A binder for this site on a YfiR family protein from Thalassobaculum faced a mixed surface. Its helices offered alanine, valine, leucine and proline, which are favorable to bury, but among and around them sat lysines, arginines and aspartates, which are costly to pull out of water without a polar partner.

The target sequence was: MALASLLATGAVAHPDDDPKAAAVKAAFVYNFAKFATWPARRFLSPSAPVILCVRGDDLEWRALRPLTEKQIGEHPVEVRVLDADMPVDACHIFFSSEFVSGGSLRDALATASRYAVLMVSDMPGFASLGGHIGLVQDHNRLRFQVNLDSVTRTGVKLSSKLLQLAEIVGPASQ

The starting binder, a nanobody, was: QVQLQESGGGLVQAGGSLRLSCAASGSLTDINIVGWYRQAPGKQREFVAISYLGLPNYAGSVKGRFTISRDNAKNTVYLQMNSLEPEDTAVYYCNVEDGFGEYWGQGTQVTVSA

The two are predicted to dock like this:
Amino acid sequence: MALASLLATGAVAHPDDDPKAAAVKAAFVYNFAKFATWPARRFLSPSAPVILCVRGDDLEWRALRPLTEKQIGEHPVEVRVLDADMPVDACHIFFSSEFVSGGSLRDALATASRYAVLMVSDMPGFASLGGHIGLVQDHNRLRFQVNLDSVTRTGVKLSSKLLQLAEIVGPASQ
Amino acid sequence: QVQLQESGGGLVQAGGSLRLSCAASGSLTDINIVGWYRQAPGKQREFVAISYLGLPNYAGSVKGRFTISRDNAKNTVYLQMNSLEPEDTAVYYCNVEDGFGEYWGQGTQVTVSA
Repeated sequence: MALASLLATGAVAHPDDDPKAAAVKAAFVYNFAKFATWPARRFLSPSAPVILCVRGDDLEWRALRPLTEKQIGEHPVEVRVLDADMPVDACHIFFSSEFVSGGSLRDALATASRYAVLMVSDMPGFASLGGHIGLVQDHNRLRFQVNLDSVTRTGVKLSSKLLQLAEIVGPASQ
Repeated sequence: QVQLQESGGGLVQAGGSLRLSCAASGSLTDINIVGWYRQAPGKQREFVAISYLGLPNYAGSVKGRFTISRDNAKNTVYLQMNSLEPEDTAVYYCNVEDGFGEYWGQGTQVTVSA
């Protein structure tokens, strides 16, 4: 019975409803935050939250939301969903697939450098264009690129353990 | 590198239960995304359950009947399958991913007779 498989899918949903793909992205974001160190002024107290901000579709938000149950050291994780025109300066780490819809990448990166915000995206070429951490699909695996020069300008430090796993891309043109 | 070995499959009557185990050769942590997938003959492999950051997610067809769990001290992932139906008949595959690597087991056969 070749057609029985069509009845097994209670999810006649879009292909991007696969919970694994979004869960993998969420795991990367959590790891980036876990292996990052922000300037001390970014925390009001030793137990102030690490603020993870997301701008994207519902699946990305839903995969990141469970992180609010986690901690990084003594910092509880707080997940915030940002509208296109909301500022990112309160975020410690910011994920978006839609940088062009929220303003220019250049303006976002300038804000991130000023406020020590770690910027993450799966936009093609994100790290090569000056973004901090770019998620890259390689066959059936998600990998990541780090523009170390751009990260260094923010004052956020990434641990050597994380960097050993990254593809380090060269300095941004400029 | 992680190697995965499933066990616990077999033949069971409809309405019965089975517990699948997946032994991992490397350490498992909360950030590992662990999961179960299944493939019936002539069909595509389909999602059954995942657990990441301690939180489970299930395919609609198994929700309420199957429970994913793990014992990180034993580096083992489990799938408790209750109220089994003939439509659950498939080869069940364990999957572990940490964002840096993805690993699959060889599969274990589950057959549910009417």

Positions are numbered sequentially along each chain, not by an antibody scheme. A script chose the mutations, and each mutant was compared with the parent sequence, meaning the best design up to that point. All structures and binding effects here were computed, and it would take experiments to confirm them.

The first mutant combined D to T at position 30, Y to F at position 52, L to V at position 53 and G to D at position 101. In CDR1, D30 had formed a salt bridge with target K70. In CDR2, Y52 had rested on target A23, A26 and A63, and L53 on target L67 and K70, while G101 in CDR3 had grazed target R141. Predicted binding was far weaker. No reliable pose emerged, possibly because a charge pair and some packing were disturbed together.

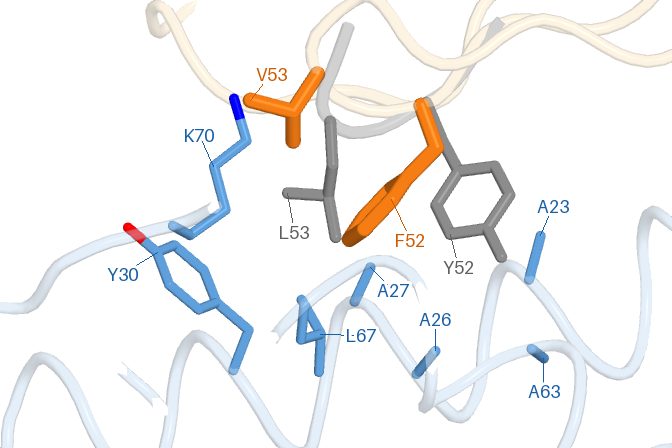
Y to F at position 52 and L to V at position 53 are overlaid on the parent pose, with old side chains gray, new ones orange and target residues, including A23, A63 and K70, blue. The close-ups each come from a single predicted structure, whose polar contacts are dashed; the description keeps to bonds found in a majority of the models.

Next came G to P at position 101 alone, where the glycine had only brushed target R141. This mutant ranked worse and could not be placed with confidence. Proline restricts the backbone, so CDR3 may have needed a shape that glycine adopts more easily.

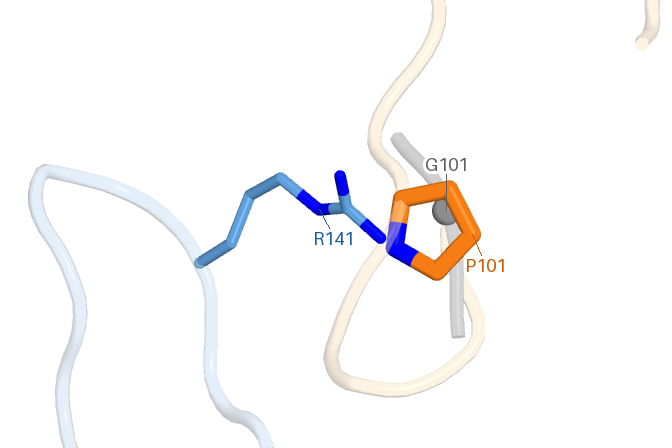
G to P at position 101 is overlaid on the parent pose beside target R141.

Y to W at position 52 was paired with F to L at position 100. The tyrosine had covered the target's alanine patch, while F100 in CDR3 had nestled against target F28, F144, L162 and L165, its backbone hydrogen bonded to target R141. The modelled interaction got weaker, and the pose was uncertain. Tryptophan may have crowded its patch, or leucine underfilled the other.

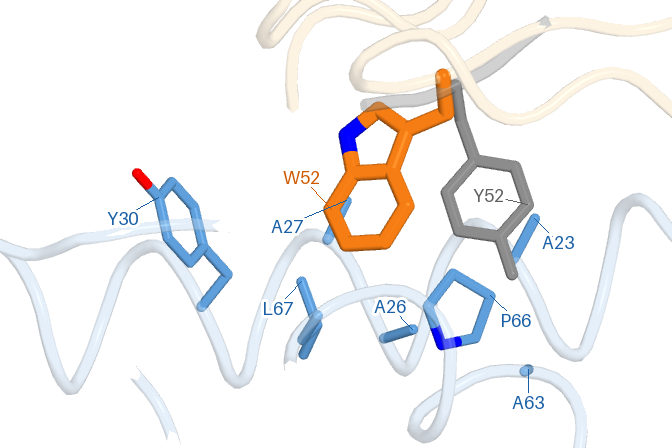
Y to W at position 52 is set on the parent pose near target A23, A26 and A63.

F to P at position 100 changed only the phenylalanine in that hydrophobic cluster. By the model, the mutant was far less likely to bind. It found no dependable pose, plausibly because proline removed the aromatic ring and constrained the loop with nothing to compensate.

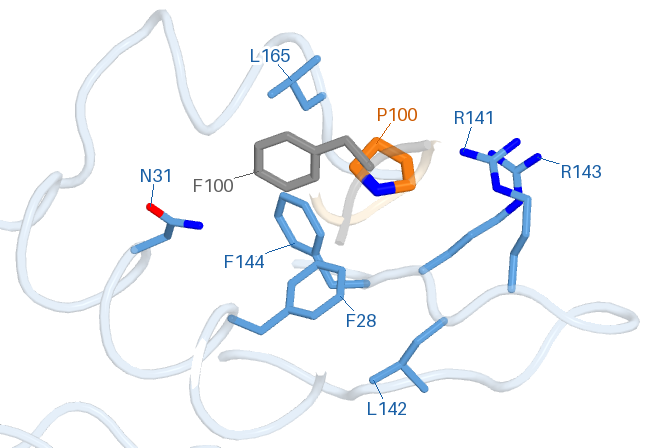
F to P at position 100 is set on the parent pose among target F28, R141, F144 and L165.

Within CDR2, L to Q at position 53 accompanied N to L at position 57. L53 had leaned on target L67 and K70, and N57 on target P19. The pair ranked far worse, without a trustworthy pose. Polar glutamine may have suited the greasy contact poorly, though neither mutation was tested alone.

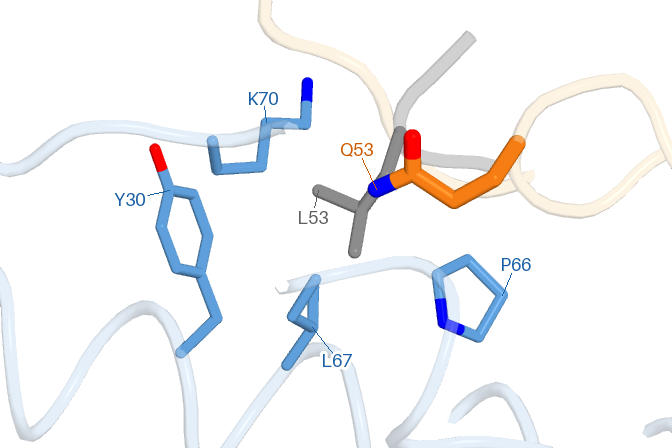
L to Q at position 53 appears with target Y30, P66, L67 and K70.

Another mutant carried Y to W at position 52, L to F at position 53, D to G at position 98 and G to P at position 101. The CDR2 pair had lain against the target's helices, while D98 and G101 had skimmed target N31 and R141. Predicted binding was much weaker, and the placement was unresolved. P101 had already been unfavorable alone, and the bulkier rings perhaps added crowding.

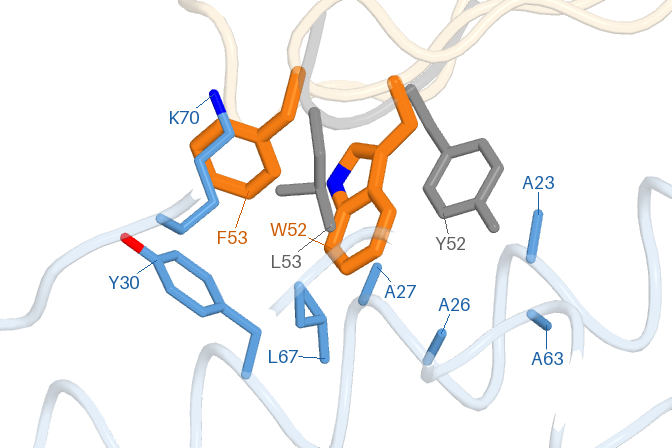
Y to W at position 52 and L to F at position 53 are overlaid on the parent pose near target A23, Y30 and L67.

I to N at position 31 and I to T at position 33 arrived with F to R at position 100 and E to D at position 102. I31 had touched target Y30, I33 target A23 and V24, and F100 the hydrophobic cluster, while E102 had paired with target K20. The modelled interaction got far weaker. No convincing pose remained, probably because so much nonpolar surface turned polar at once.

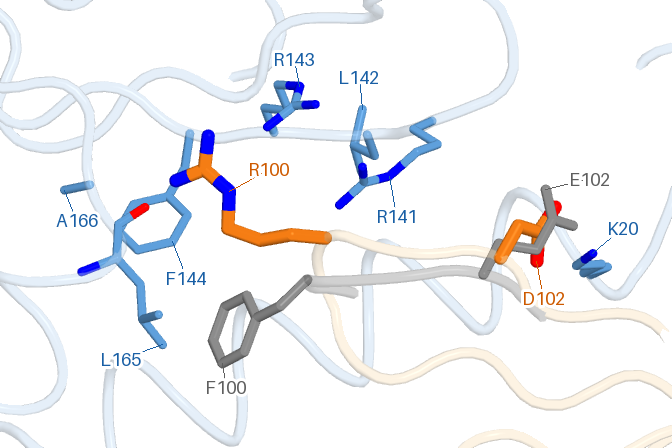
F to R at position 100 and E to D at position 102 are set on the parent pose near target K20, R141 and F144.

G to D at position 99 replaced a CDR3 glycine that had made only glancing contact with target F28 and L142. The mutant ranked better and became the parent sequence. The binder shifted, and D99 formed a salt bridge with target K34 and a backbone hydrogen bond to target N31. The new charge likely paid its way by finding a partner.

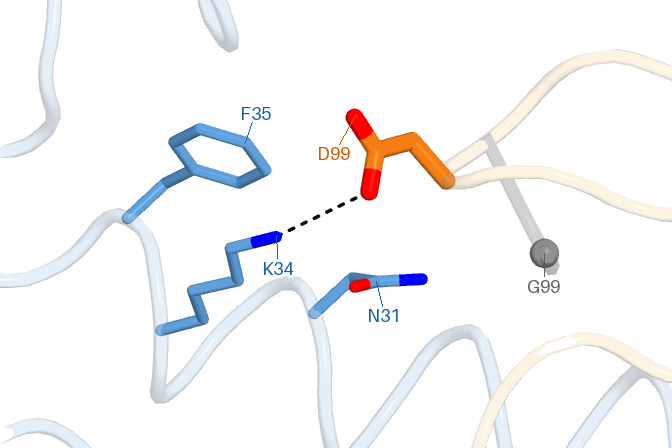
G to D at position 99 appears with target N31, K34 and F35, the old binder overlaid on the new pose.

L to F at position 55 was then combined with E to V at position 97. L55 had sat on target P66, and E97 had lain against target K20 and V24, with salt bridges to target K20 and R141. The modelled interface improved greatly, and both mutations were carried forward. F55 reached target E69 as well as P66, whereas V97 just brushed target V24. Binder I31 left target Y30, but binder D30 paired with target K34, and binder N32 met target A27 and hydrogen bonded to target N31. The broader ring, the removal of a charge near nonpolar surface, or both may have outweighed the lost salt bridges.

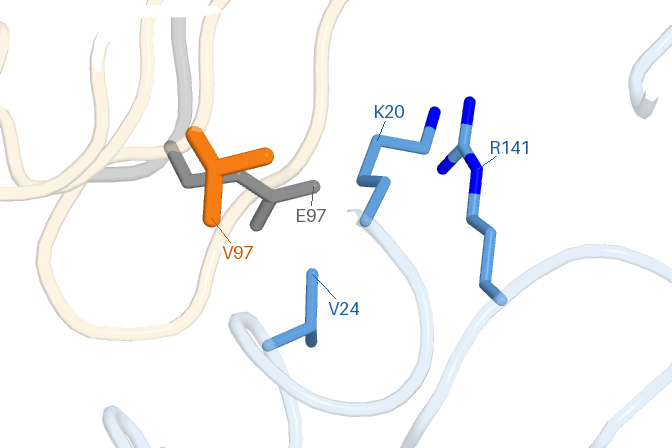
E to V at position 97 is shown with target K20, V24 and R141.

N to D at position 95 altered a CDR3 residue that had hydrogen bonded to target K20. Predicted binding was far weaker. D95 made a salt bridge with that lysine, but binder F100 lost target F28, N31 and F32 while gaining target K161. In this setting, the charge pair apparently did not repay the disturbed packing.

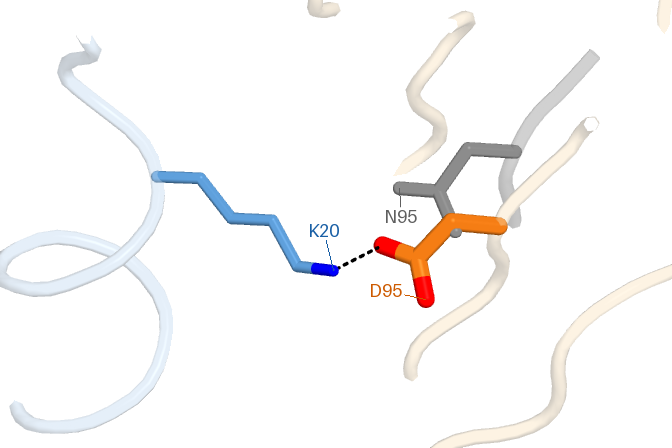
N to D at position 95 is shown beside target K20.

The next mutant brought I to V at position 33, Y to R at position 52, L to I at position 53 and V to L at position 97. I33 had contacted target A23 and V24, with V97 grazing the latter. Y52 had covered target A23, A63 and P66, hydrogen bonding to the A63 backbone, and L53 had met target P66 and K70. The mutant ranked far worse and had no reliable pose. Arginine's charge on a nonpolar patch was one plausible cause.

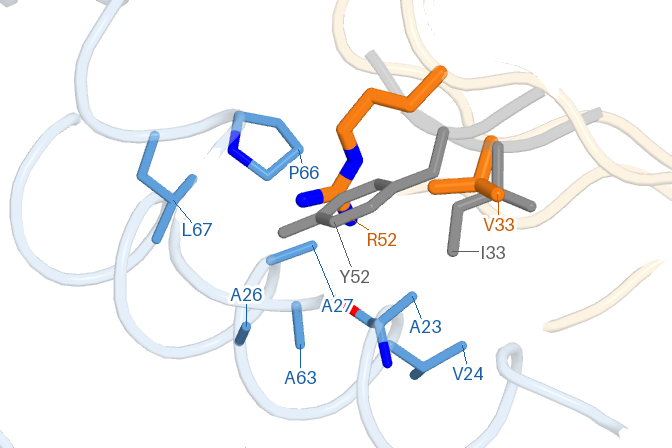
Y to R at position 52 and I to V at position 33 are overlaid on the parent pose near target A23, V24 and A63.

D to T at position 98 changed a residue that had scarcely reached target N31. The modelled interface deteriorated sharply. T98 made the same faint contact, but the pose moved. Although binder D99 gained a hydrogen bond to target N31, binder N32 lost its own, binder D30 lost target K34, and binder F100 left target F28. The aspartate may have helped by shaping CDR3.

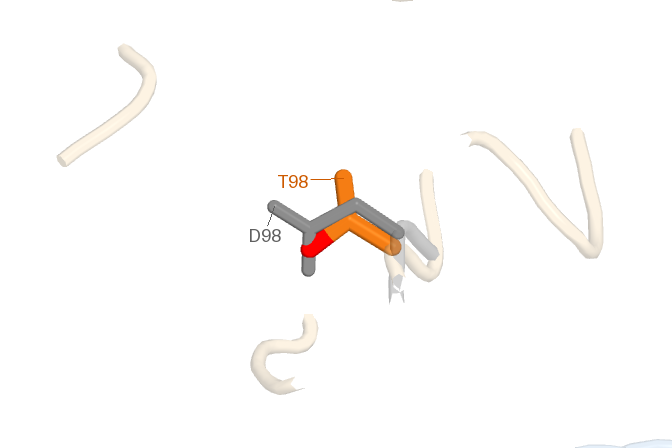
D to T at position 98 is shown with no target residue near enough to draw.

Y to S at position 58 trimmed a CDR2 side chain with no lasting target contact. Predicted binding was essentially unchanged, and the parent sequence stayed. S58 also lacked a steady partner, which probably explained the indifference, although binder L53 slipped off target K70.

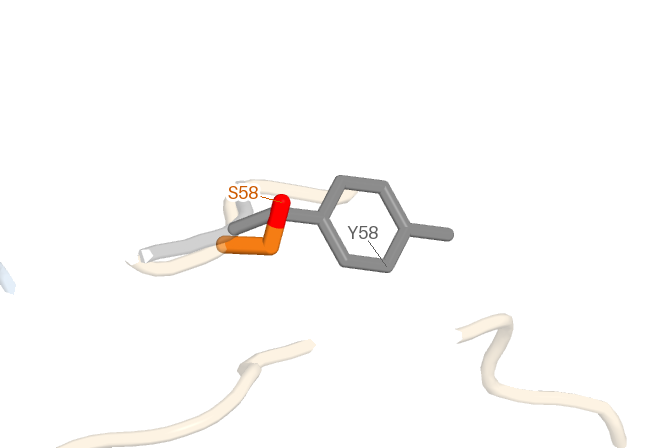
Y to S at position 58 appears without any target residue in drawing range.

F to I at position 100 replaced a ring by then surrounded by target F28, N31, F32, F35, F144 and L165. By the model, this mutant was much less likely to bind. I100 kept only target L165, and the links from binder D30 to target K34 and from the binder's D99 backbone to target N31 disappeared. A shorter, branched side chain seemingly could not fill the space this pose depended on.

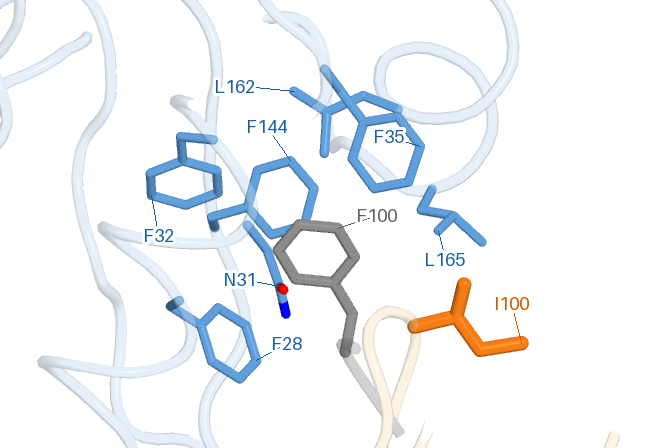
F to I at position 100 is shown among target F28, F32, F35, F144 and L165.

N to W at position 57 came with Y to S at position 58. N57 had rested on target P19, and Y58 had lacked a steady partner. The modelled interaction got much weaker. W57 touched target P19 and R62, and binder L53 gained target L67, but binder D30, N32 and D99 lost links to target K34, A27 and N31, respectively. Since S58 alone had been neutral, the tryptophan likely unsettled this arrangement.

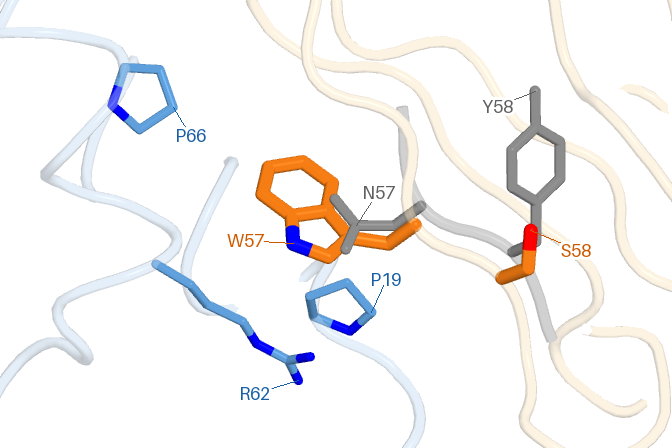
N to W at position 57 and Y to S at position 58 appear with target P19, R62 and P66.

D to H at position 98 revisited the aspartate that had skimmed target N31. The mutant ranked worse. H98 held no steady contact, and the binder moved, its D30 trading target K34 for K70 and its N32 losing target A27 and N31. New packing by binder I31 and L53 apparently fell short, again suggesting an indirect role for D98.

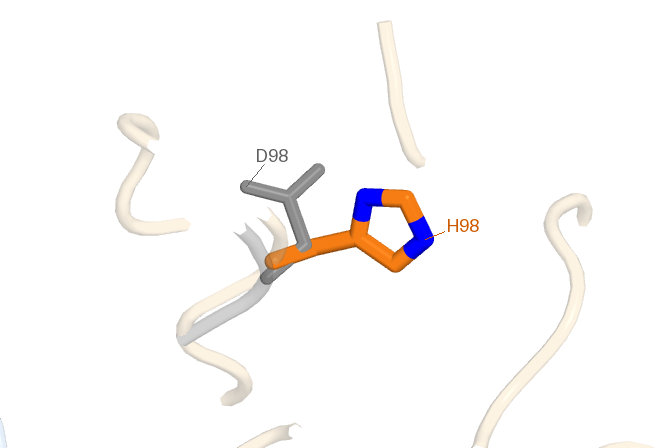
D to H at position 98 is shown with no target residue close enough to include.

Another combination joined N to W at position 57, Y to S at position 58, N to D at position 95 and F to S at position 100. N57 had touched target P19, Y58 nothing steadily, N95 target K20, and F100 the target's aromatic cluster. Predicted binding was stronger, and the mutant became the parent sequence. In a shifted pose, W57 lay against target P19, L59, R62 and A63, and D95 formed a salt bridge with target K20, while S58 and S100 merely grazed target P15 and R141. Binder L53 gained target A27 and Y30 and a backbone hydrogen bond to target K70, as binder D30 and N32 lost their partners. W57 and D95 had fared badly with F100 present, so losing that ring may have freed the binder to settle where they fitted, though no mutant isolated that effect.

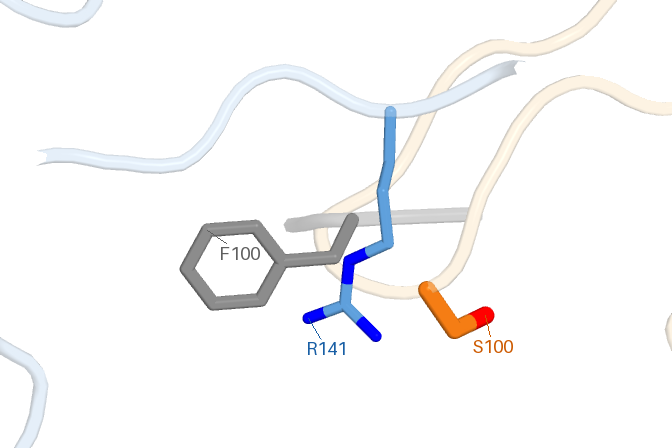
F to S at position 100 appears beside target R141, the old binder overlaid on the new pose.

That mutant was the best overall, ranking far better than the start, with a confidently predicted interface. It carried F55, W57, S58, D95, V97, D99 and S100.

Its sequence was: QVQLQESGGGLVQAGGSLRLSCAASGSLTDINIVGWYRQAPGKQREFVAISYLGFPWSAGSVKGRFTISRDNAKNTVYLQMNSLEPEDTAVYYCDVVDDSGEYWGQGTQVTVSA

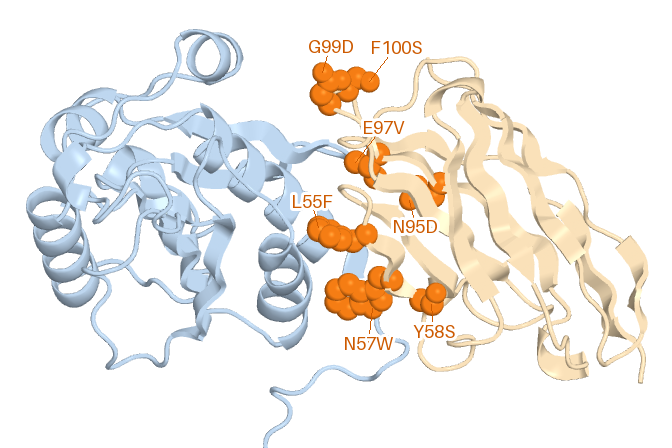
The whole final complex is shown with the target pale blue, the binder pale orange and side chains that differ from the start as orange spheres.

The predictions favored a binder that covered the target's helices with aromatic and aliphatic side chains: Y52, L53, F55 and W57 in CDR2, supported by I33, F47 and I50. They also favored polar partners for nearby charges. Acidic D95 and E102 paired with target K20 while small, nonpolar V97 rested against it, and framework Y37 hydrogen bonded to target D18, as G60 and S61 did to target D16.

By the model, the things to avoid were proline at binder positions 100 and 101 and replacement of binder D98. Mutants altering Y52 or L53 also ranked lower, though always with other mutations aboard. Position 100 depended on context: phenylalanine was favored while the binder leaned on the target's aromatic cluster, and serine was accepted in a shifted pose with a large aromatic at position 57 and an acid at position 95.